# Designing a Minibinder Against Csm2

Csm2 is a small, mostly helical subunit of the bacterial type III CRISPR effector complex. The face considered here poses a mixed chemical problem. Basic side chains sit close to acidic ones, and between them lie a few greasy and aromatic residues and some glycines, where only backbone is on offer. A binder has to match charge with charge, fill the greasy spots and avoid stranding polar groups. The starting point is an 88-residue minibinder, with no confidently modelled pose on the target. All structures and binding outcomes below are computed, not measured.

Target, Csm2: MHCTAGAVITKRRNSMGFYYDDAGNLRDGLLDKDAEQYAISFVNDREKQLNSNQLRRFYNECKSLERRFEFSCQQSNDEQSQEIAFLKVLPLLKMLKAKVSYATNPSNKKIPQSFAKWLNSSIDEVNNEQDFRAFLLSFEAVVGFCYGNGIAKVR

Starting binder: DEEERLYNALLQKLFDMSRGFNRQLEEIFDEDDDDDDDDDEELERRLHPFFRSRYRAIRRVAPAFRAFYRAARNGDGFSDDLYRFLAQ

Co-folded model of the target and the binder:
């Protein structure tokens, strides 16, 4: 794994937006303040509370994509290989939005709209491998805060 | 420079804290047989303390990132607490 070496070299690739600040660092609050606020809204949603079963299904899908990305990066650790690895995973990440849509089906709603909106927006903000890594860290933080804030068990 | 060095150290720390988590999580999901409700309950029992430990880990890292961002934005020297956290 060459994430730290790549992070130093790729720091210039910030986009002013959801994941990074002007200095090329992860946005302040991404992994704590904002993640906690999102998690609280998901587990306390008035219409449909997020439960652990659905949360882990979506999170496991993202971890599967991470494994595919890392496997492709192991072919070479140069910047071009990481970009190619990301481009291979990007369509699969976009397909996750279809699963989000099915999970918000009004006749059999499985997740709250707040979680669906957050996940869709977070995916939409991923434009390169750095964004993908930030997305994964952000989702991991949200999962942790869901469990720390009393996510509903099994249904 | 020092700012970049500390930022990369914080990222490496975050990665190291996640390393064992990712492998253990994969093993738990690989052992899952079906979507049976009983299996889901047992899986949740194994996963709940696991994700709670992840929550605690994130809470330990967040103050270091906030200290970093404050010092980097202001141009101030970085705190001894930040260096101590990174040395662990």
């Amino acid at each position: 794994m060459h994430c730290t070496a790549g992070a130093v070299i790729t720091k210039r690739r910030n986009s002013m937006g959801f994941y990074y600040d002007d200095a090329g660092n992860l946005r302040d609050g991404l992994l704590d303040k904002d993640a906690e606020q999102y998690a609280i809204s998901f587990v306390n949603d008035r219409e449909k509370q997020l439960n652990s079963n659905q949360l882990r299904r979506f999170y496991n899908e993202c971890k599967s994509l991470e494994r595919r990305f890392e496997f492709s990066c192991q072919q070479s650790n140069d910047e071009q290989s990481q970009e190619i690895a990301f481009l291979k995973v990007l369509p699969l990440l976009k397909m996750l939005k279809a699963k989000v849509s099915y999970a918000t089906n009004p006749s059999n709603k499985k997740i709250p709209q707040s979680f669906a909106k957050w996940l869709n927006s977070s995916i939409d903000e991923v434009n390169n491998e750095q964004d993908f890594r930030a997305f994964l860290l952000s989702f991991e933080a949200v999962v942790g805060f869901c469990y720390g804030n009393g996510i509903a068990k099994v249904r | 420079d020092e700012e970049e060095r500390l930022y990369n150290a914080l990222l490496q720390k975050l990665f190291d804290m996640s390393r064992g988590f990712n492998r253990q999580l994969e093993e738990i999901f690989d052992e899952d047989d079906d979507d049976d409700d009983d299996d889901d309950e047992e899986l949740e029992r194994r996963l709940h303390p696991f994700f709670r430990s992840r929550y605690r880990a994130i809470r330990r890292v967040a103050p270091a990132f906030r200290a970093f961002y404050r010092a980097a934005r202001n141009g101030d020297g970085f705190s001894d607490d930040l260096y101590r956290f990174l040395a662990q």

## Trial 1: N22E + F51Y + R66Q

Q: Is the N22E + F51Y + R66Q variant predicted to bind the target more strongly?

A: No, it is predicted to bind more weakly, so the start remains the current lead. N22 is on the binder's helix 1, F51 and R66 on helix 2. The replacements add an acid, add a hydroxyl to an aromatic ring and remove a positive charge. Neither design has a reliable pose, so contacts can't explain the predicted drop.

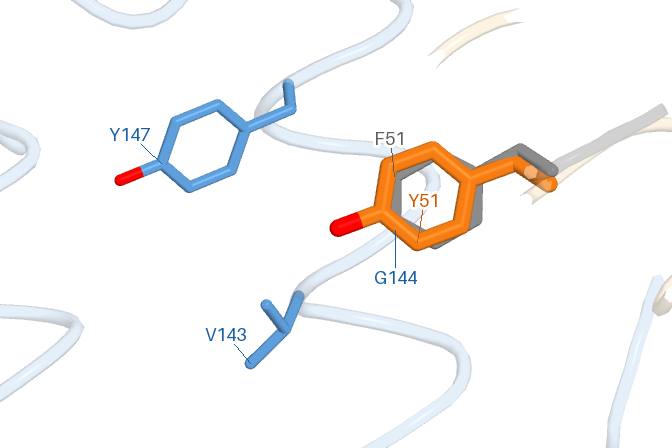
Close-up of F51Y, old side chain gray and new one orange, with target residues V143, G144 and Y147 in blue. These views use one predicted model apiece and draw its polar contacts as dashes; the discussion ignores those that don't recur across predictions.

## Trial 2: E26Q + F29E

Q: Assess whether the E26Q + F29E variant is likely to gain or lose affinity for the target.

A: It is likely to gain affinity, and becomes the current lead. Both positions are on helix 1. There is no trustworthy earlier pose to compare, but now Q26 hydrogen-bonds to the target's R67 and E29 to its N60. Polar side chains probably suit this polar patch better than a greasy phenylalanine does, though the two replacements aren't separated.

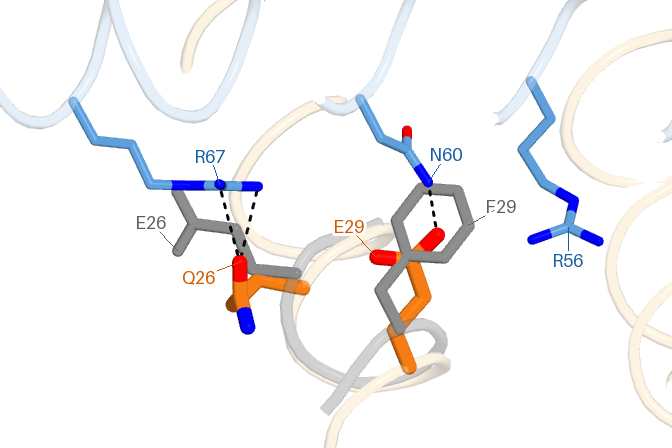
Close-up of F29E and E26Q with target residues R56, N60 and R67.

## Trial 3: D40F + Y55F

Q: Will D40F + Y55F let the binder engage the target more strongly?

A: No, the prediction is much weaker engagement, and the current lead stays. In the lead, loop residue D40 lies at the edge of contact with the target's N53, R56 and R57, while Y55 on helix 2 rests against G144, F145 and G148. The variant has no dependable pose. Putting a greasy ring where an acid sat near two arginines may be part of the cost, but Y55F is not ruled out.

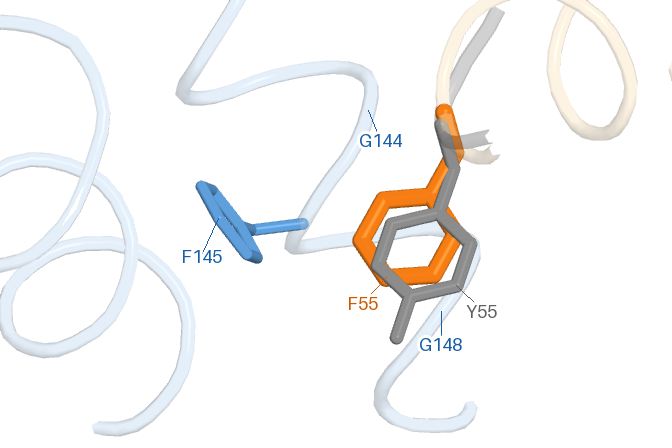
Close-up of Y55F with target residues G144, F145 and G148.

## Trial 4: N22P + R66S

Q: What does N22P + R66S do to binding?

A: It is predicted to weaken binding severely, so the lead is unchanged. In the lead, N22 lies against the target's K63, and R66 forms a salt bridge with D32. The variant loses its confident pose. Proline tends to disrupt helices, and serine has no charge to offer D32, so either replacement could plausibly do harm.

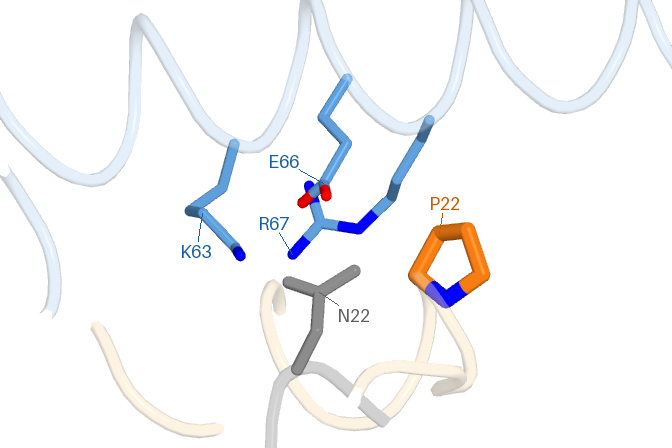
Close-up of N22P, laid onto the earlier design's pose, with target residues K63, E66 and R67.

## Trial 5: L11M + F15L

Q: Does L11M + F15L reduce the binder's affinity for the target?

A: No, predicted affinity increases, and this variant becomes the current lead. Both residues are on helix 1. L11 touches the target's I9 and L26, and M11 keeps only L26. F15 covers I9, R133 and L137, and L15 keeps only L137. The side chains stay greasy but make fewer contacts, so the contacts don't explain the predicted gain.

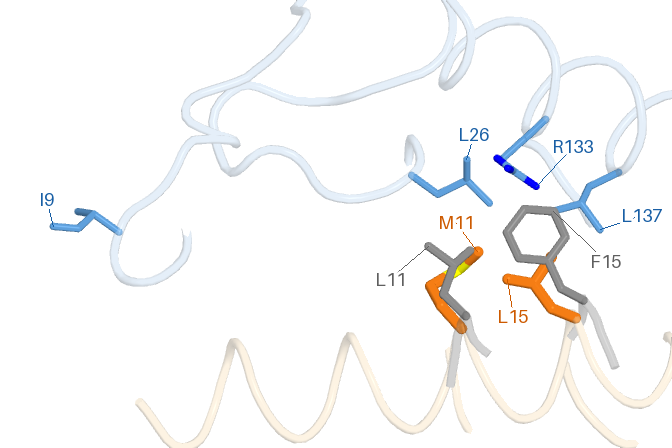
Close-up of L11M and F15L with target residues I9, L26, R133 and L137.

## Trial 6: N22D + L47M

Q: Does N22D + L47M improve binding, or is it a liability?

A: It is a large liability by prediction, and the lead stays. N22 hydrogen-bonds to the target's Y59 and K63 and lies along K63, while L47 on helix 2 covers R56. With both replaced, no confident pose remains. An acid near K63 ought to be welcome on charge alone, so simple charge matching doesn't account for the result.

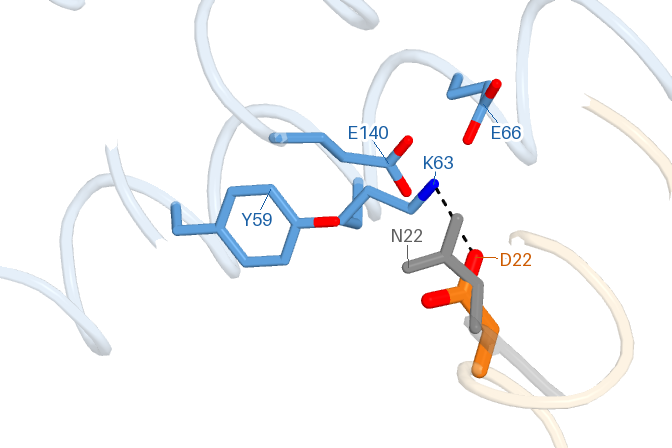
Close-up of N22D with target residues Y59, K63, E66 and E140.

## Trial 7: Q26H + F68H

Q: Is the Q26H + F68H variant predicted to bind more strongly?

A: No, it is expected to bind more weakly, so the lead holds. Q26 gives up its hydrogen bond to the target's R67, and H26 finds no lasting partner. On helix 2, residue 68 only grazes N25 either way. Elsewhere, the binder's R66 gains a salt bridge with D28 while R73 loses one to the same residue. These mixed changes don't settle the cause.

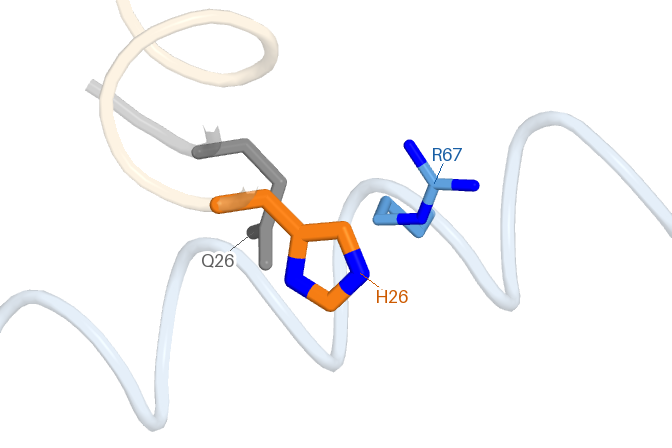
Close-up of Q26H with target residue R67.

## Trial 8: E3N + Y7A + Y69L

Q: Is the E3N + Y7A + Y69L variant likely to gain or lose affinity?

A: It is likely to lose a great deal of affinity, and the lead is kept. Y7 on helix 1 covers the target's N25 and L26, and Y69 on helix 2 covers D28. Both side chains also hydrogen-bond to the backbone of L26. E3 has only a marginal contact with N25. The variant has no confident pose, perhaps because alanine and leucine side chains can't replace those hydrogen bonds.

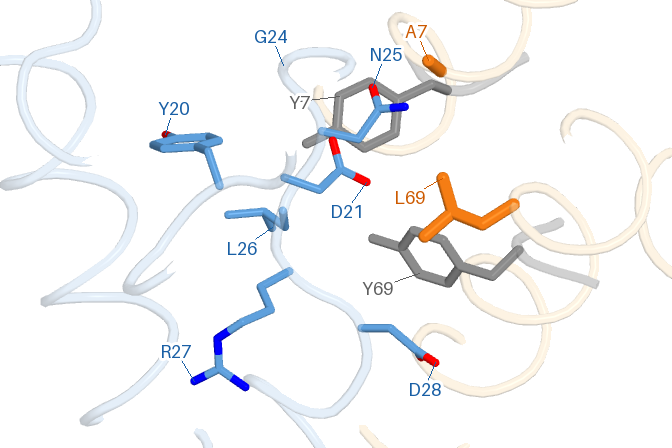
Close-up of Y69L and Y7A with target residues Y20, D21, G24, N25, L26, R27 and D28.

## Trial 9: R54K

Q: Will R54K let the binder engage the target more strongly?

A: Yes, stronger engagement is predicted, and the variant becomes the current lead. On helix 2, both R54 and K54 lie against the target's E140 and form a salt bridge with it. The binder's N22 also gains a hydrogen bond to E140. Since this is the only replacement, the predicted gain belongs to it. The preserved positive charge fits an acidic partner, and the extra N22 contact may supply the improvement.

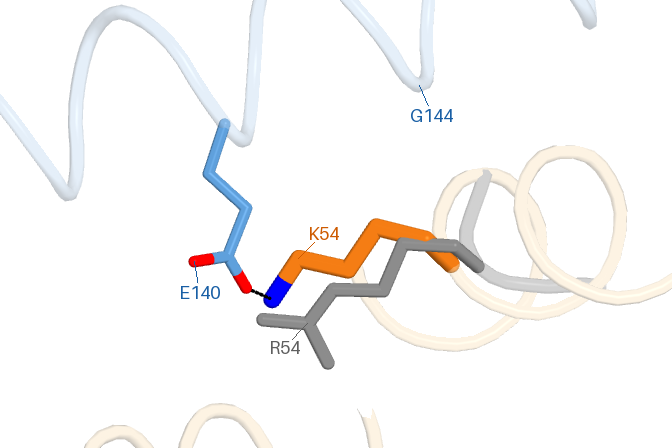
Close-up of R54K with target residues E140 and G144.

## Trial 10: Q26R + L43F + H48S

Q: What does Q26R + L43F + H48S do to binding?

A: It is predicted to weaken binding greatly, so the lead remains. Q26 hydrogen-bonds to the target's R67. On helix 2, L43 makes slight contact with R56, and H48 lies against Y147 and K153. The variant loses its confident pose. A bulkier ring at position 43 may be hard to accommodate, but three simultaneous replacements leave the blame open.

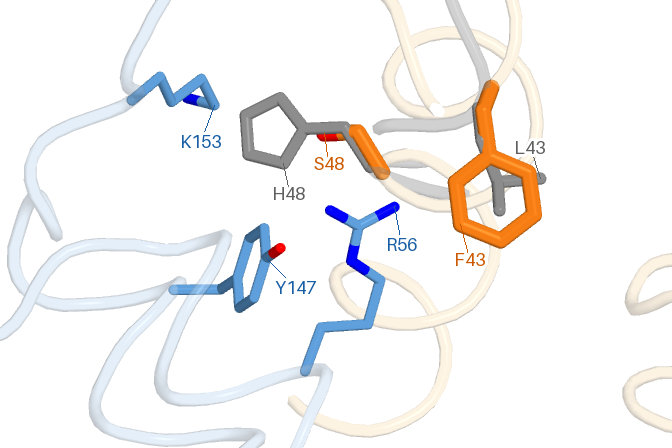
Close-up of H48S and L43F with target residues R56, Y147 and K153.

## Trial 11: D32A + R52K + I58S

Q: Does D32A + R52K + I58S reduce the binder's affinity?

A: No, affinity is predicted to increase, and this becomes the current lead. D32 on helix 1 has no lasting target contact, and neither does A32. On helix 2, R52 hydrogen-bonds to the backbone of the target's Y147 and rests against that residue, while K52 only brushes it. I58 touches A141 and F145, and S58 keeps F145. The contacts shrink, so they don't explain the predicted gain.

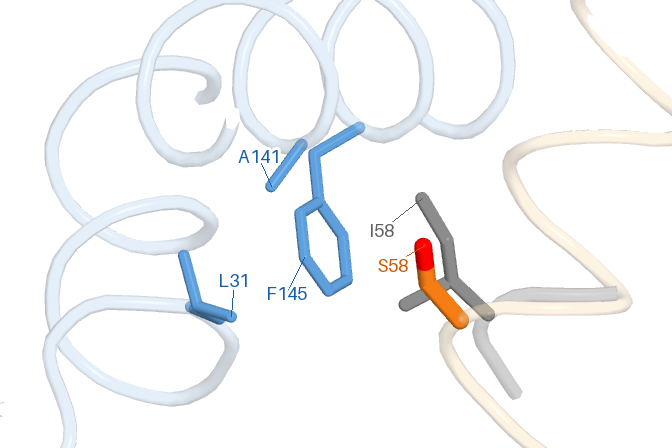
Close-up of I58S with target residues L31, A141 and F145.

## Trial 12: N8D + L47V

Q: Does N8D + L47V improve binding, or is it a liability?

A: It is a predicted liability, and the lead stays. N8 on helix 1 has no steady target contact, and neither does D8. At position 47, valine still covers the target's R56, as leucine does. With the listed contacts essentially unchanged, the modelled interface doesn't account for the predicted drop.

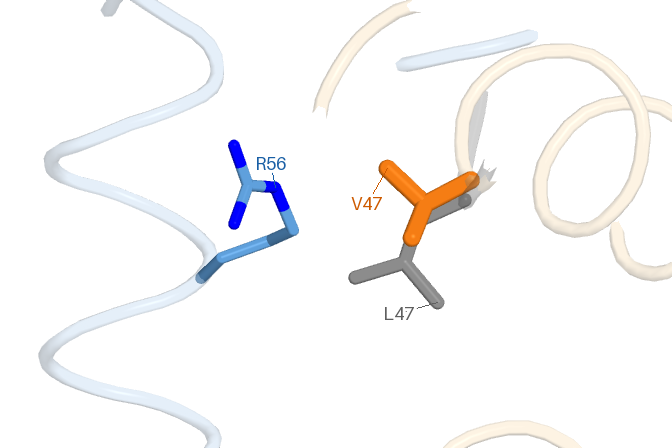
Close-up of L47V with target residue R56.

## Trial 13: Q26R + Y55N

Q: Is the Q26R + Y55N variant predicted to bind more strongly?

A: Yes, stronger binding is predicted, and it becomes the current lead. R26 trades a hydrogen bond for a like charge near the target's R67, which looks unhelpful. Y55 covers G144, F145 and G148, whereas N55 keeps G144 and hydrogen-bonds to its backbone. The pose shifts too. E41 gains a salt bridge with K153, L47 reaches Y147 and F51 reaches G144, while S58 loses F145 and R73 loses D28. The new polar and greasy contacts probably outweigh the losses.

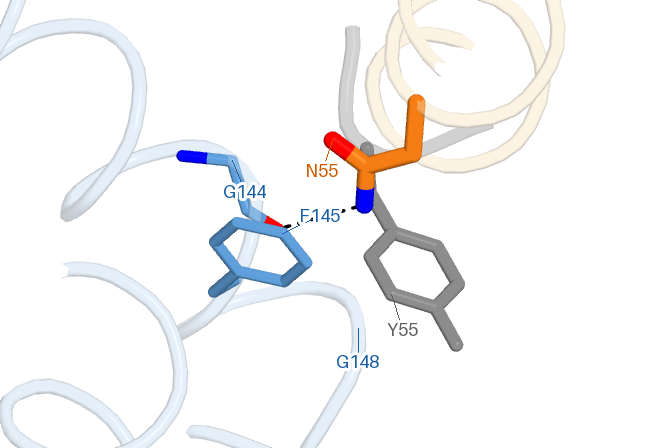
Close-up of Y55N with target residues G144, F145 and G148.

## Trial 14: L43Y + L47R

Q: Is the L43Y + L47R variant likely to gain or lose affinity?

A: It is likely to lose much of its affinity, so the lead is unchanged. L47 covers the target's R56 and Y147, and L43 grazes R56, but neither replacement keeps a steady contact. The pose shifts, costing N22 its hydrogen bonds to Y59 and E140, and E29 its bond to N60. Placing an arginine near R56 probably brings charge repulsion, though L43Y may contribute.

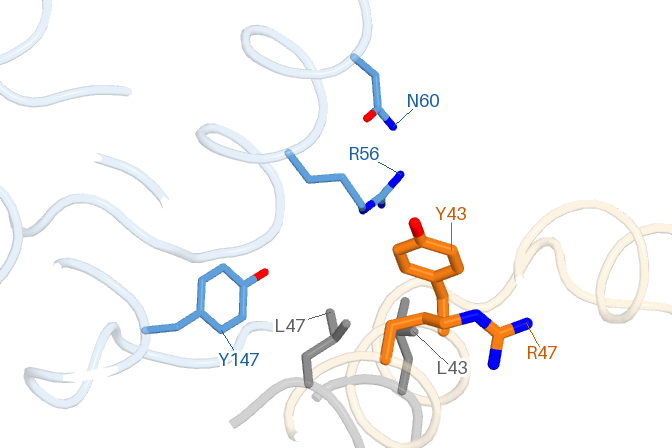
Close-up of L47R and L43Y with target residues R56, N60 and Y147.

## Trial 15: N55A + D76E

Q: Will N55A + D76E let the binder engage the target more strongly?

A: No, weaker engagement is predicted, and the lead stays. A55 touches the target's G144 and F145 but loses the hydrogen bond to G144's backbone, which an alanine side chain can't make. Loop residue 76 has no lasting contact either way. L25, K54 and S58 gain contacts with Y59, G144 and F145 respectively, while E41 loses K153 and L47 loses Y147. The lost polar contacts may matter more.

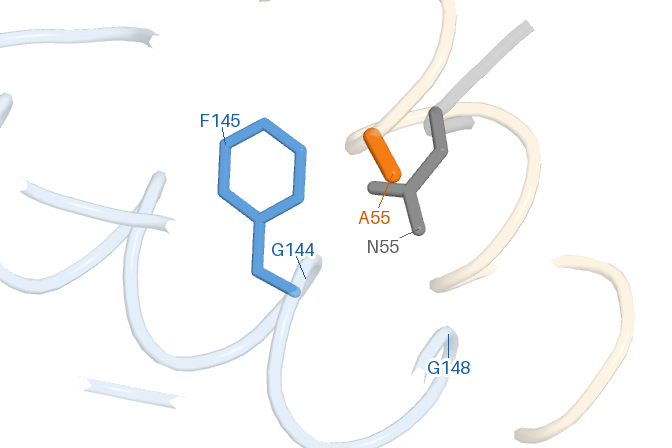
Close-up of N55A with target residues G144, F145 and G148.

## Trial 16: H48S + S53R

Q: What does H48S + S53R do to binding?

A: Nothing notable is predicted; binding holds about steady, and the lead is retained. H48 covers the target's Y147 and I151, while S48 just grazes K153. Position 53, also on helix 2, has no steady contact before or after. E41 loses its salt bridge with K153. Going by these losses alone, a drop in predicted affinity would be expected, so the contacts don't explain the tie.

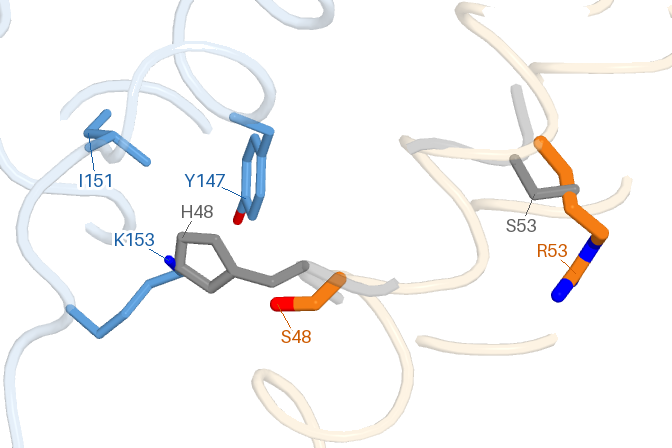
Close-up of H48S and S53R with target residues Y147, I151 and K153.

## Trial 17: L14I + L43F

Q: Does L14I + L43F reduce the binder's affinity?

A: Yes, affinity is predicted to fall sharply, and the lead stays. L14 on helix 1 sits against the target's L31 and L137, but I14 only skims them. F43 gains fuller contact with R56. The binder's R59 gains a salt bridge with E36 and contact with F145, while E41 loses K153 and R66 loses D28. Looser greasy packing at position 14 may contribute, alongside the bulkier residue 43.

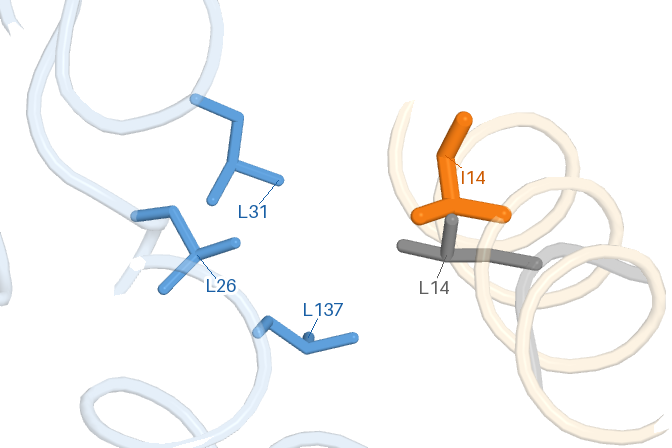
Close-up of L14I with target residues L26, L31 and L137.

## Trial 18: L43F + H48S

Q: Does L43F + H48S improve binding, or is it a liability?

A: It is predicted to be a serious liability, and the lead is kept. F43 covers the target's R56 more fully than L43, but S48 loses H48's contacts with Y147 and I151. The pose shifts, F21 loses E140 and E41 loses K153. H48S was predicted to be roughly neutral beside S53R, which makes L43F the likelier problem, though S53R could have masked a cost.

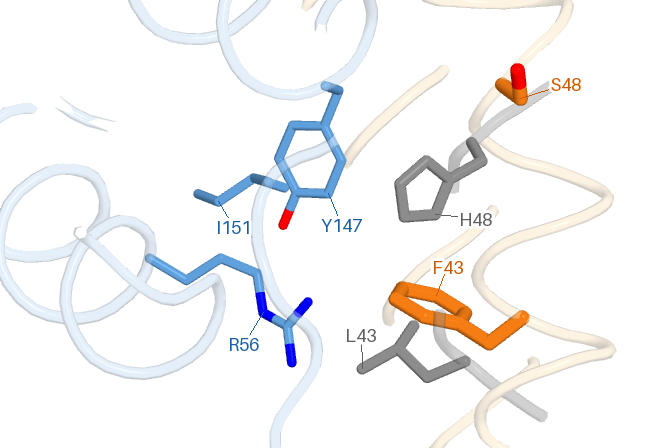
Close-up of H48S and L43F with target residues R56, Y147 and I151.

## The best design

The overall best is the Q26R + Y55N variant from trial 13, which also carries the earlier accepted replacements. It is predicted to bind far more strongly than the start, with a confidently modelled interface.

Final binder: DEEERLYNALMQKLLDMSRGFNRQLREIEDEADDDDDDDDEELERRLHPFFKSKNRASRRVAPAFRAFYRAARNGDGFSDDLYRFLAQ

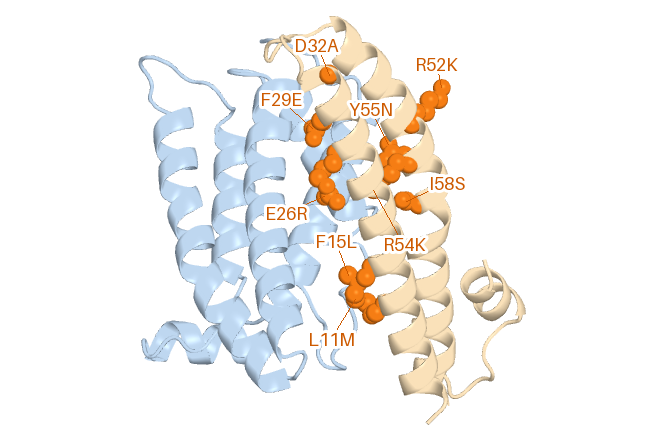
The whole final complex, target pale blue and binder pale orange, with side chains that differ from the start as orange spheres.

## What this target wants from a binder

The predictions favor greasy side chains on helix 1 at 11, 14 and 15, facing the target's L26, L31 and L137. Tyrosines at 7 and 69 can both reach L26's backbone, and the one variant without them is predicted to fare far worse. Asparagine at 22 is worth keeping: glutamate, proline and aspartate all appear in losing variants, though never alone.

On helix 2, leucine is the safest choice at 43 and 47; every replacement tried there sits in a losing variant, again always with company. Position 54 wants a positive charge for E140, and lysine is the one choice tested by itself. Position 55 seems to favor a small polar side chain that can reach G144's backbone. An arginine at 66 suits the acidic D28 and D32, while acids at 29, 41 and 44 suit R56 and K153.

Things to avoid, on these predictions, are proline within helix 1, added positive charge near R56, and extra bulk at 43. Position 26 is a caution against rigid rules: arginine there sits near R67, yet belongs to the best design. Contact counting also has limits, since some predicted gains came with fewer contacts.